Interviewer: The target is hypoxanthine phosphoribosyltransferase: MRQPTKSSSTAGTTELGPVVFEAAEIAAAVSRVAEEIRSDFRGERILMVGVLKGALLFLSDLMRELADHPLTIDFVVVSSYGSNAHGRNGVRLLKDLDQSPDVEHVLLVEDIVDEGFTLSYLLNNMRSRKAASVRSCALIDKPFRRAVDVKADYVGLHAASDDFLVGYGLDFQERFRNLPHIRQLQSRVPT

The starting design is a 64-residue minibinder: MKRLKDEASREDYQMVLRAMEASGSPVDEEKLERWFASLSPEEREEAARQYARLYNRVQDARRR

A model of the two together, with the target as the first chain:
Amino acid sequence: MRQPTKSSSTAGTTELGPVVFEAAEIAAAVSRVAEEIRSDFRGERILMVGVLKGALLFLSDLMRELADHPLTIDFVVVSSYGSNAHGRNGVRLLKDLDQSPDVEHVLLVEDIVDEGFTLSYLLNNMRSRKAASVRSCALIDKPFRRAVDVKADYVGLHAASDDFLVGYGLDFQERFRNLPHIRQLQSRVPT
Amino acid sequence: MKRLKDEASREDYQMVLRAMEASGSPVDEEKLERWFASLSPEEREEAARQYARLYNRVQDARRR
């Protein structure tokens, strides 16, 4: 009798896979991105807009690397649409800015750009509200499913595959956000 | 490719598409339609309302 193949998994079972980005790698990427931002903005006040919930950890670490640069923070809260979808195509805006972006130099801070719907929506939203400039920062660029021709201006890390990523704010069903590193999720065949 | 089957969902999809096109970023319509078709009818309506607000804001900004 043949044993079940592990290469053909049932979609209902997921578990943590290997580390894709170590905590030290993430810290180095955040420091590099902070320096790029500092160099470009040259002391102009930044309105940093964190895209919650995913960008919570990235924004926190990034702003601390910019302790010597004038900035204020605000947030938008997004979640994904879809009854069974778990991709990062969240364009459902649950909470908008507390302050107007009018005449501000806005920096959107996202955890990941995947299909691009969220980044595209927010860029256009901020630009239509008379921001003086709008730039974007993503910890991770994962372009394999890109549906909108949009790119972040600052990218920390480049995903090597289309694997689903969790950790450092990235979640699966609200789980794994608190991991200090980034892992892929795996499917496995039940035995 | 799956197609949206009811008139209300098609109208909602067209609002989302129009809003994305108004931004000037090219969009893969097949991927967008597939994503939209995966939503419940209530989610489609909510998405369409959100994108309608974006569209109106973009159009208002262009009048200046």

Where do they meet?

Designer: The binder's three helices and their loops cover a helical stretch of the target from Phe117 to Arg129, a strand from Val91 to Leu93, and loops around Tyr81 and Ala147. All structures and outcomes here are computed rather than measured. Each candidate is compared with the incumbent, the best design so far, and its substitutions carry forward only if it wins.

Interviewer: In binder helix 1, Ser23 touches and hydrogen-bonds to the target's Asn124. What is the outcome of serine 23 to leucine?

Designer: A large reduction in predicted binding. No reliable pose emerges, but leucine cannot make serine's side-chain hydrogen bond and may be too bulky.

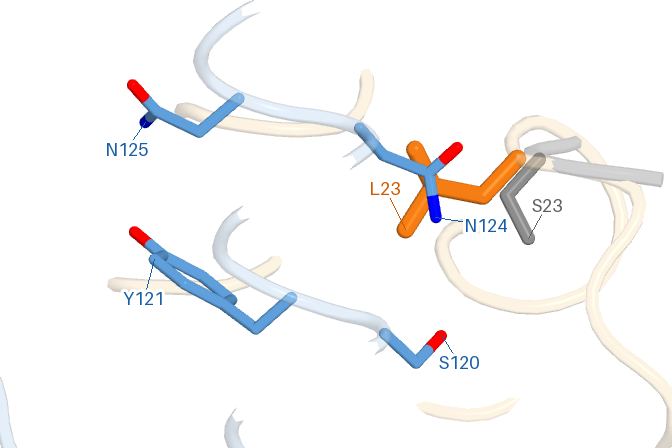
Serine 23 (gray) to leucine (orange), overlaid on the earlier pose beside target Ser120 and Asn124 (blue). Here and below, any dashes link polar atoms that lie close in one sampled model; a bond that most other predictions lack is treated as absent in the text.

Interviewer: Leu54, in binder helix 3, rests against target Tyr121, Asn124 and Asn125. After leucine 54 to valine, how well does it bind?

Designer: Far less well, the prediction says. The placement is uncertain, but shorter valine may not reach those partners.

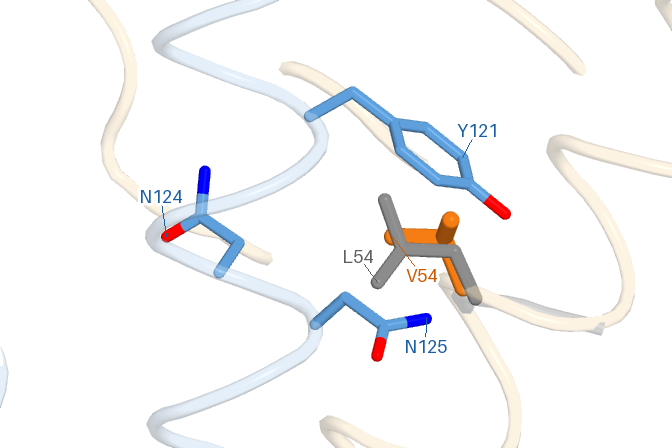
Leucine 54 to valine, overlaid beside target Tyr121, Asn124 and Asn125.

Interviewer: Ala47, on the same helix, touches target Tyr81. Alanine 47 to valine would impair recognition. True?

Designer: True, predicted recognition falls. The new contacts are unclear; valine's branch might crowd Tyr81 or suit the helix poorly.

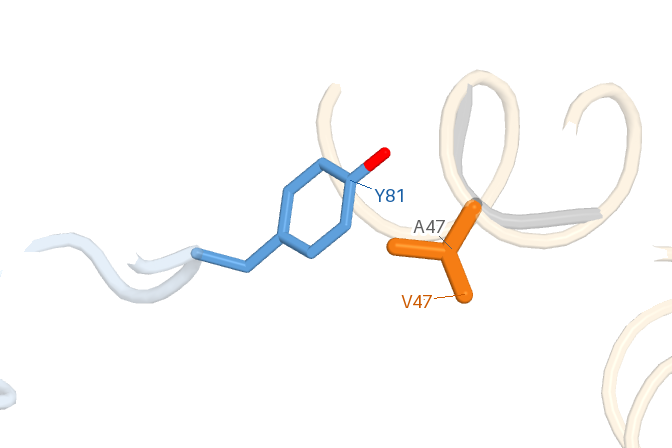
Alanine 47 to valine, overlaid beside target Tyr81.

Interviewer: Leu32, in binder helix 2, leans on target Phe117. Does leucine 32 to alanine make a stronger or weaker binder?

Designer: Much weaker, as modelled, with no dependable pose. A lone methyl probably leaves the aromatic ring poorly covered.

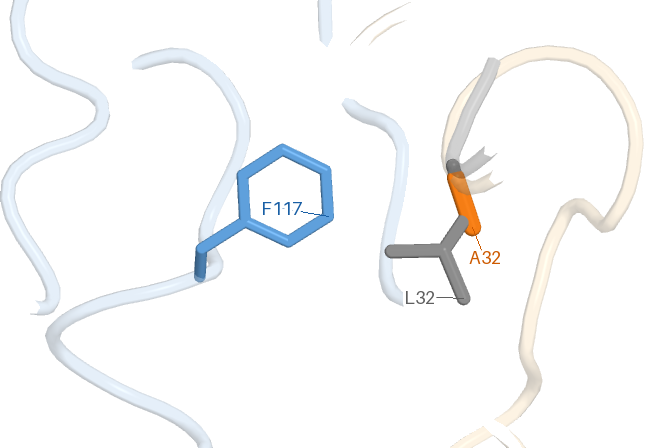
Leucine 32 to alanine, overlaid beside target Phe117.

Interviewer: Beyond the binder's Leu54, its Arg57 contacts target Ser128 and Arg129, while its Val58 grazes target Asn124 and Ser128. Suppose leucine 54 to serine, arginine 57 to tryptophan and valine 58 to tyrosine come together. What happens?

Designer: Binding is predicted to weaken sharply, and the pose becomes doubtful. Lost leucine packing or crowding by two large rings could each be responsible.

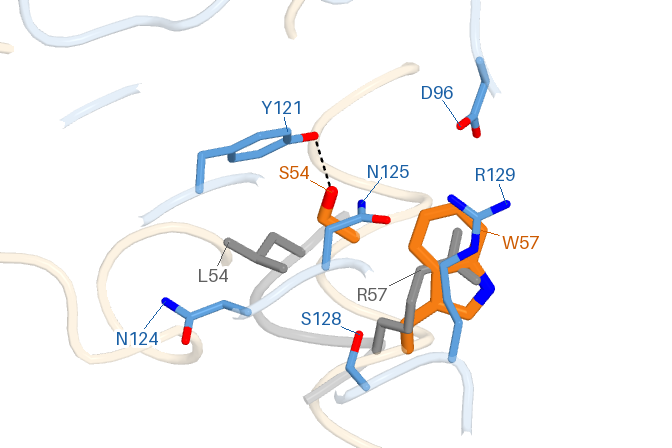
Arginine 57 to tryptophan and leucine 54 to serine, near target Tyr121, Ser128 and Arg129.

Interviewer: Tyr51, in binder helix 3, meets target Tyr121. With tyrosine 51 to histidine, would the binder hold on more firmly?

Designer: No, far less firmly in the prediction. It has no clear placement; a smaller, more polar ring may pack poorly here.

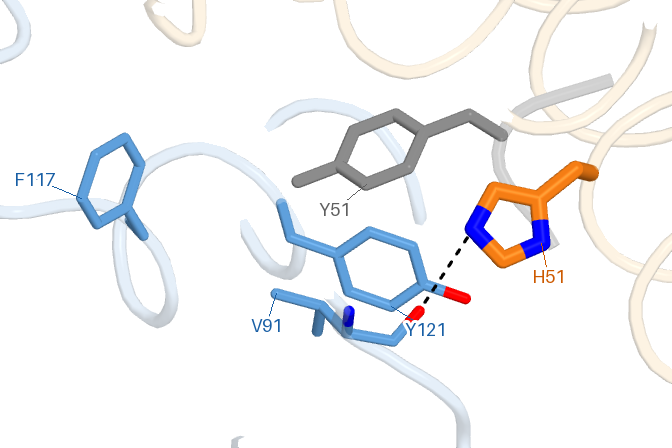
Tyrosine 51 to histidine, near target Val91, Phe117 and Tyr121.

Interviewer: The binder's Arg57 touches target Ser128 and Arg129, putting two positive charges close together. What comes of arginine 57 to glutamine?

Designer: No meaningful shift in predicted binding, so the incumbent stays. Gln57 touches only Arg129, and the binder's Trp35 loses target Phe117. Reduced repulsion may be offset by lost packing.

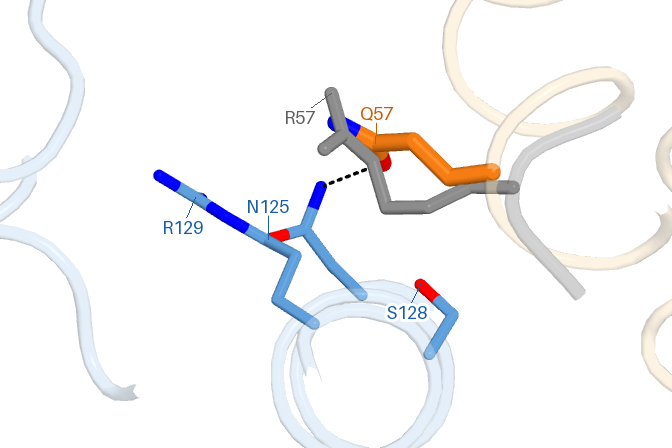
Arginine 57 to glutamine, near target Ser128 and Arg129.

Interviewer: Met20 in binder helix 1 contacts target Phe117, Pro26 in the following loop pairs backbones with target Asp149, and Glu43 in helix 3 meets target Tyr81 and Gly82. How is binding after methionine 20 to glutamine, proline 26 to alanine and glutamate 43 to proline?

Designer: It is expected to be much poorer. Without a trustworthy pose, I can only suspect added polarity beside Phe117, or loss of Glu43's hydrogen bond to the Gly82 backbone.

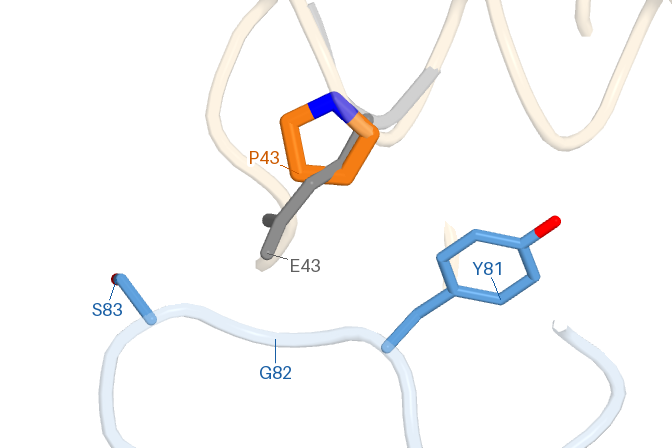
Glutamate 43 to proline, overlaid beside target Tyr81 and Gly82.

Interviewer: Gln50, in binder helix 3, hydrogen-bonds to the target backbone at Val91 and Leu93, and touches target Leu93 and Tyr121. Combining glutamine 50 to alanine with proline 26 to threonine and arginine 57 to isoleucine would impair recognition. True?

Designer: Not true; predicted recognition improves, and this becomes the incumbent. The binder's Thr26 keeps the backbone bond with target Asp149. Its Ala50 loses the strand bonds but touches target Tyr121 and hydrogen-bonds to it through its own backbone. Its Ile57 meets target Ser128 and Arg129 without charge repulsion.

Elsewhere, the binder's Ser25 gains hydrogen bonds to target Ser120 and Asn124, and its Met20 reaches target Val148, while some contacts with target Tyr81 and Gly82 disappear. The gains presumably outweigh the losses, but no single substitution can take the credit.

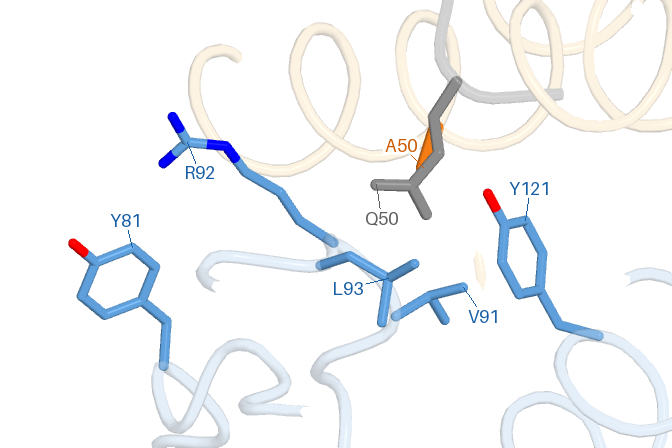
Glutamine 50 to alanine, near target Val91, Leu93 and Tyr121.

Interviewer: The binder's Ser25 and Thr26 make those loop bonds, while its Arg3 has no lasting target contact. Stronger or weaker with arginine 3 to tyrosine, serine 25 to glycine and threonine 26 to glutamate?

Designer: Much weaker by prediction, with the pose unresolved. Glycine removes a bonding hydroxyl, and glutamate may repel target Asp149, though the effects cannot be separated.

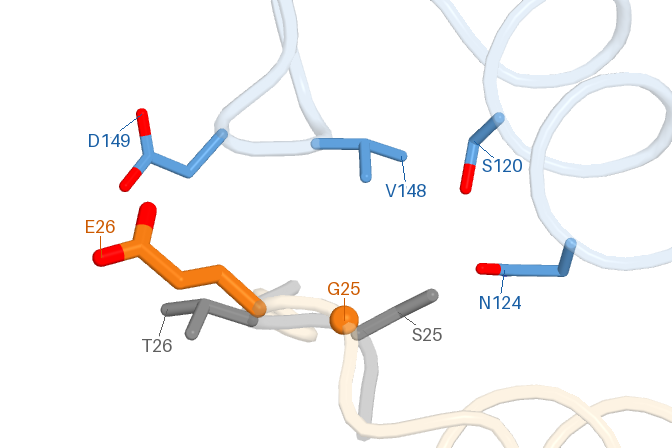
Serine 25 to glycine and threonine 26 to glutamate, overlaid beside target Ser120, Asn124 and Asp149.

Interviewer: The binder's Tyr51 now touches target Val91 and Tyr121. Suppose we have tyrosine 51 to leucine. What happens?

Designer: Computed binding drops steeply, leaving no reliable contacts to inspect. Since histidine also fails, the position seems to need tyrosine's size and shape.

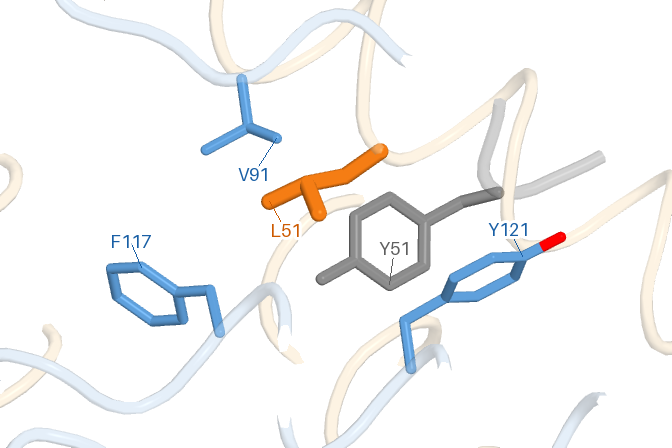
Tyrosine 51 to leucine, near target Val91, Phe117 and Tyr121.

Interviewer: Asp12 in binder helix 1 has no stable target partner; the binder's Thr26 and Ile57 still meet target Asp149 and the Ser128 region. Would aspartate 12 to tyrosine, threonine 26 to glutamate and isoleucine 57 to leucine give a firmer hold?

Designer: No, a far looser predicted hold, with uncertain placement. Glutamate beside Asp149 is again a suspect, but it never appears alone.

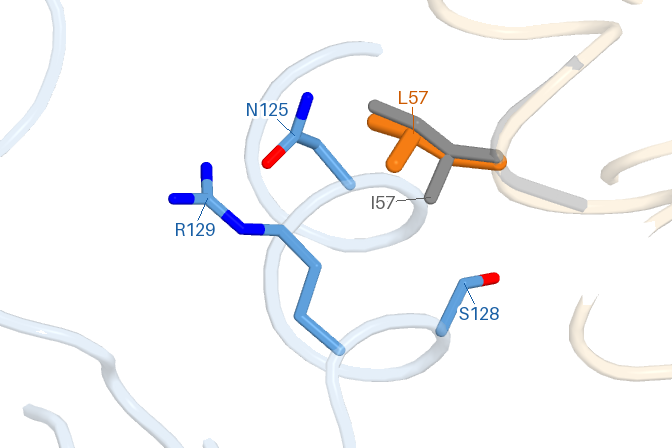
Isoleucine 57 to leucine, overlaid beside target Ser128 and Arg129.

Interviewer: The binder's Leu54 still lies against target Tyr121, Asn124 and Asn125. What is the outcome of leucine 54 to isoleucine?

Designer: A large predicted reduction, without a settled pose. Isoleucine, like valine, branches next to the backbone, suggesting that shape matters here even at equal size.

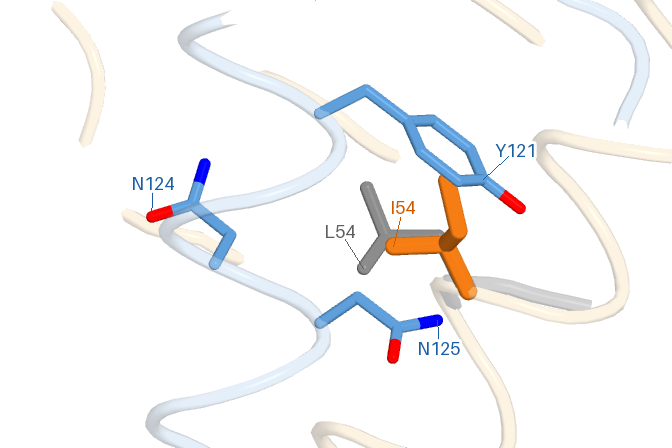
Leucine 54 to isoleucine, overlaid beside target Tyr121, Asn124 and Asn125.

Interviewer: The binder's Ser23 bonds to target Asn124, its Leu32 covers target Phe117, and its Arg53 in helix 3 just brushes target Tyr121. After serine 23 to histidine, leucine 32 to valine and arginine 53 to phenylalanine, how well does it bind?

Designer: Far less well, as computed, and its position is unclear. Enlarging residue 23 and shrinking residue 32 echo earlier losses, though any of the three could contribute.

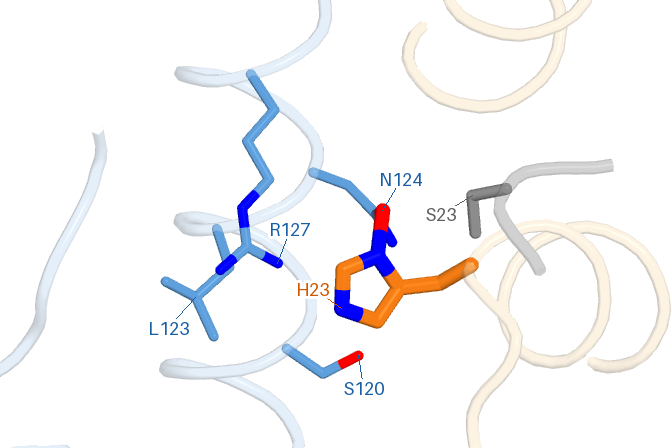
Serine 23 to histidine, near target Ser120, Asn124 and Arg127.

Interviewer: The binder's terminal Arg64 bonds to the backbone of target Ser128 and touches the target's like-charged Lys130. Arginine 64 to methionine, with threonine 26 to aspartate and leucine 54 to glycine, would impair recognition. True?

Designer: True, severely so in the prediction. No convincing pose shows why, but glycine removes Leu54's packing and can loosen a helix, while aspartate may repel target Asp149.

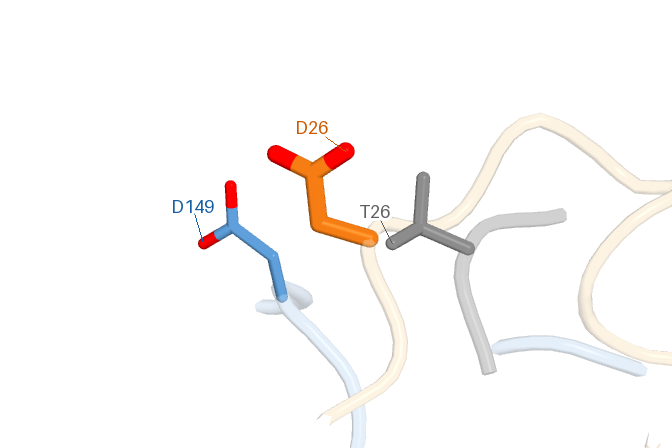
Threonine 26 to aspartate, near target Asp149.

Interviewer: The binder's Ala50 touches target Tyr121. Stronger or weaker with alanine 50 to leucine?

Designer: Much stronger, as predicted, making this the incumbent. Leu50 keeps the Tyr121 packing and backbone bond, and also reaches target Val91. The binder's Leu39 and Ala47 join it there, although its Tyr51 leaves Val91 and its Met20 leaves target Val148. Leucine probably fills a hydrophobic gap between the target's strand and helix.

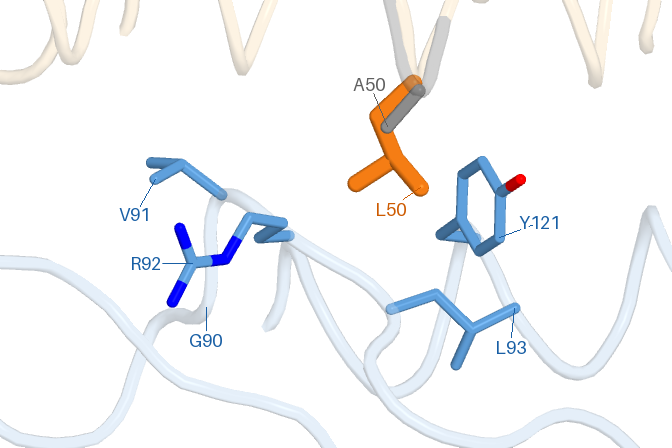
Alanine 50 to leucine, near target Val91, Leu93 and Tyr121.

Interviewer: Glu46, in binder helix 3, lies against target Val91 and Arg92. Suppose the substitution is glutamate 46 to phenylalanine. What happens?

Designer: Modelled binding weakens greatly. The contacts are uncertain, but the ring may crowd the strand, and a negative charge near Arg92 is lost.

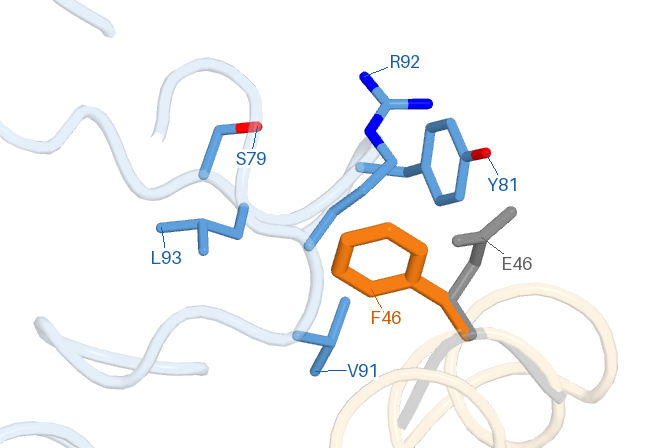
Glutamate 46 to phenylalanine, overlaid beside target Tyr81, Val91 and Arg92.

Interviewer: Which candidate is best overall?

Designer: The one carrying proline 26 to threonine, glutamine 50 to leucine by way of alanine, and arginine 57 to isoleucine. Its interface is confidently modelled, and its predicted binding is far better than the starting design's: MKRLKDEASREDYQMVLRAMEASGSTVDEEKLERWFASLSPEEREEAARLYARLYNIVQDARRR

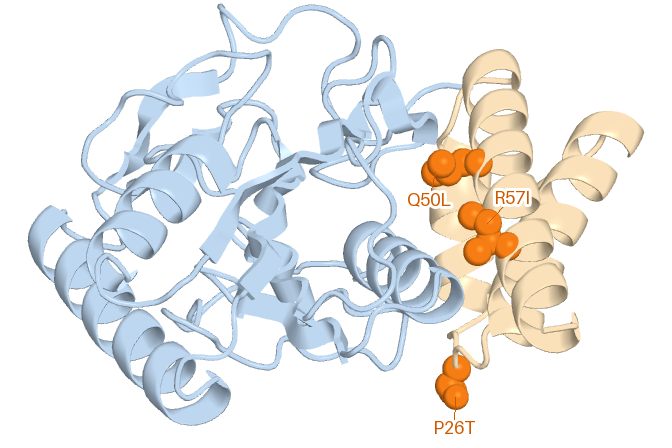
The final complex, with the target pale blue, the binder pale orange and side chains that differ from the start as orange spheres.

Interviewer: What does this target want from a binder?

Designer: The predictions favor closely fitted hydrophobic side chains: binder Leu50 spanning target Val91 and Tyr121, binder Tyr51 and Leu54 around that same Tyr121, and binder Leu32, alongside Met20 and Trp35, over target Phe117. They favor small hydroxyls at binder positions 23 and 25 for target Asn124, and glutamate at 46 beside target Arg92. Binder Thr26, pairing backbones with target Asp149, and Ile57, beside target Arg129, also fit, though the evidence for these and for Ser25 comes only from combined substitutions.

They disfavor bulk at binder position 23, valine at 47, phenylalanine at 46, shrinking 32 or 51, and reshaping Leu54. Less certainly, they also argue against an acidic residue at 26.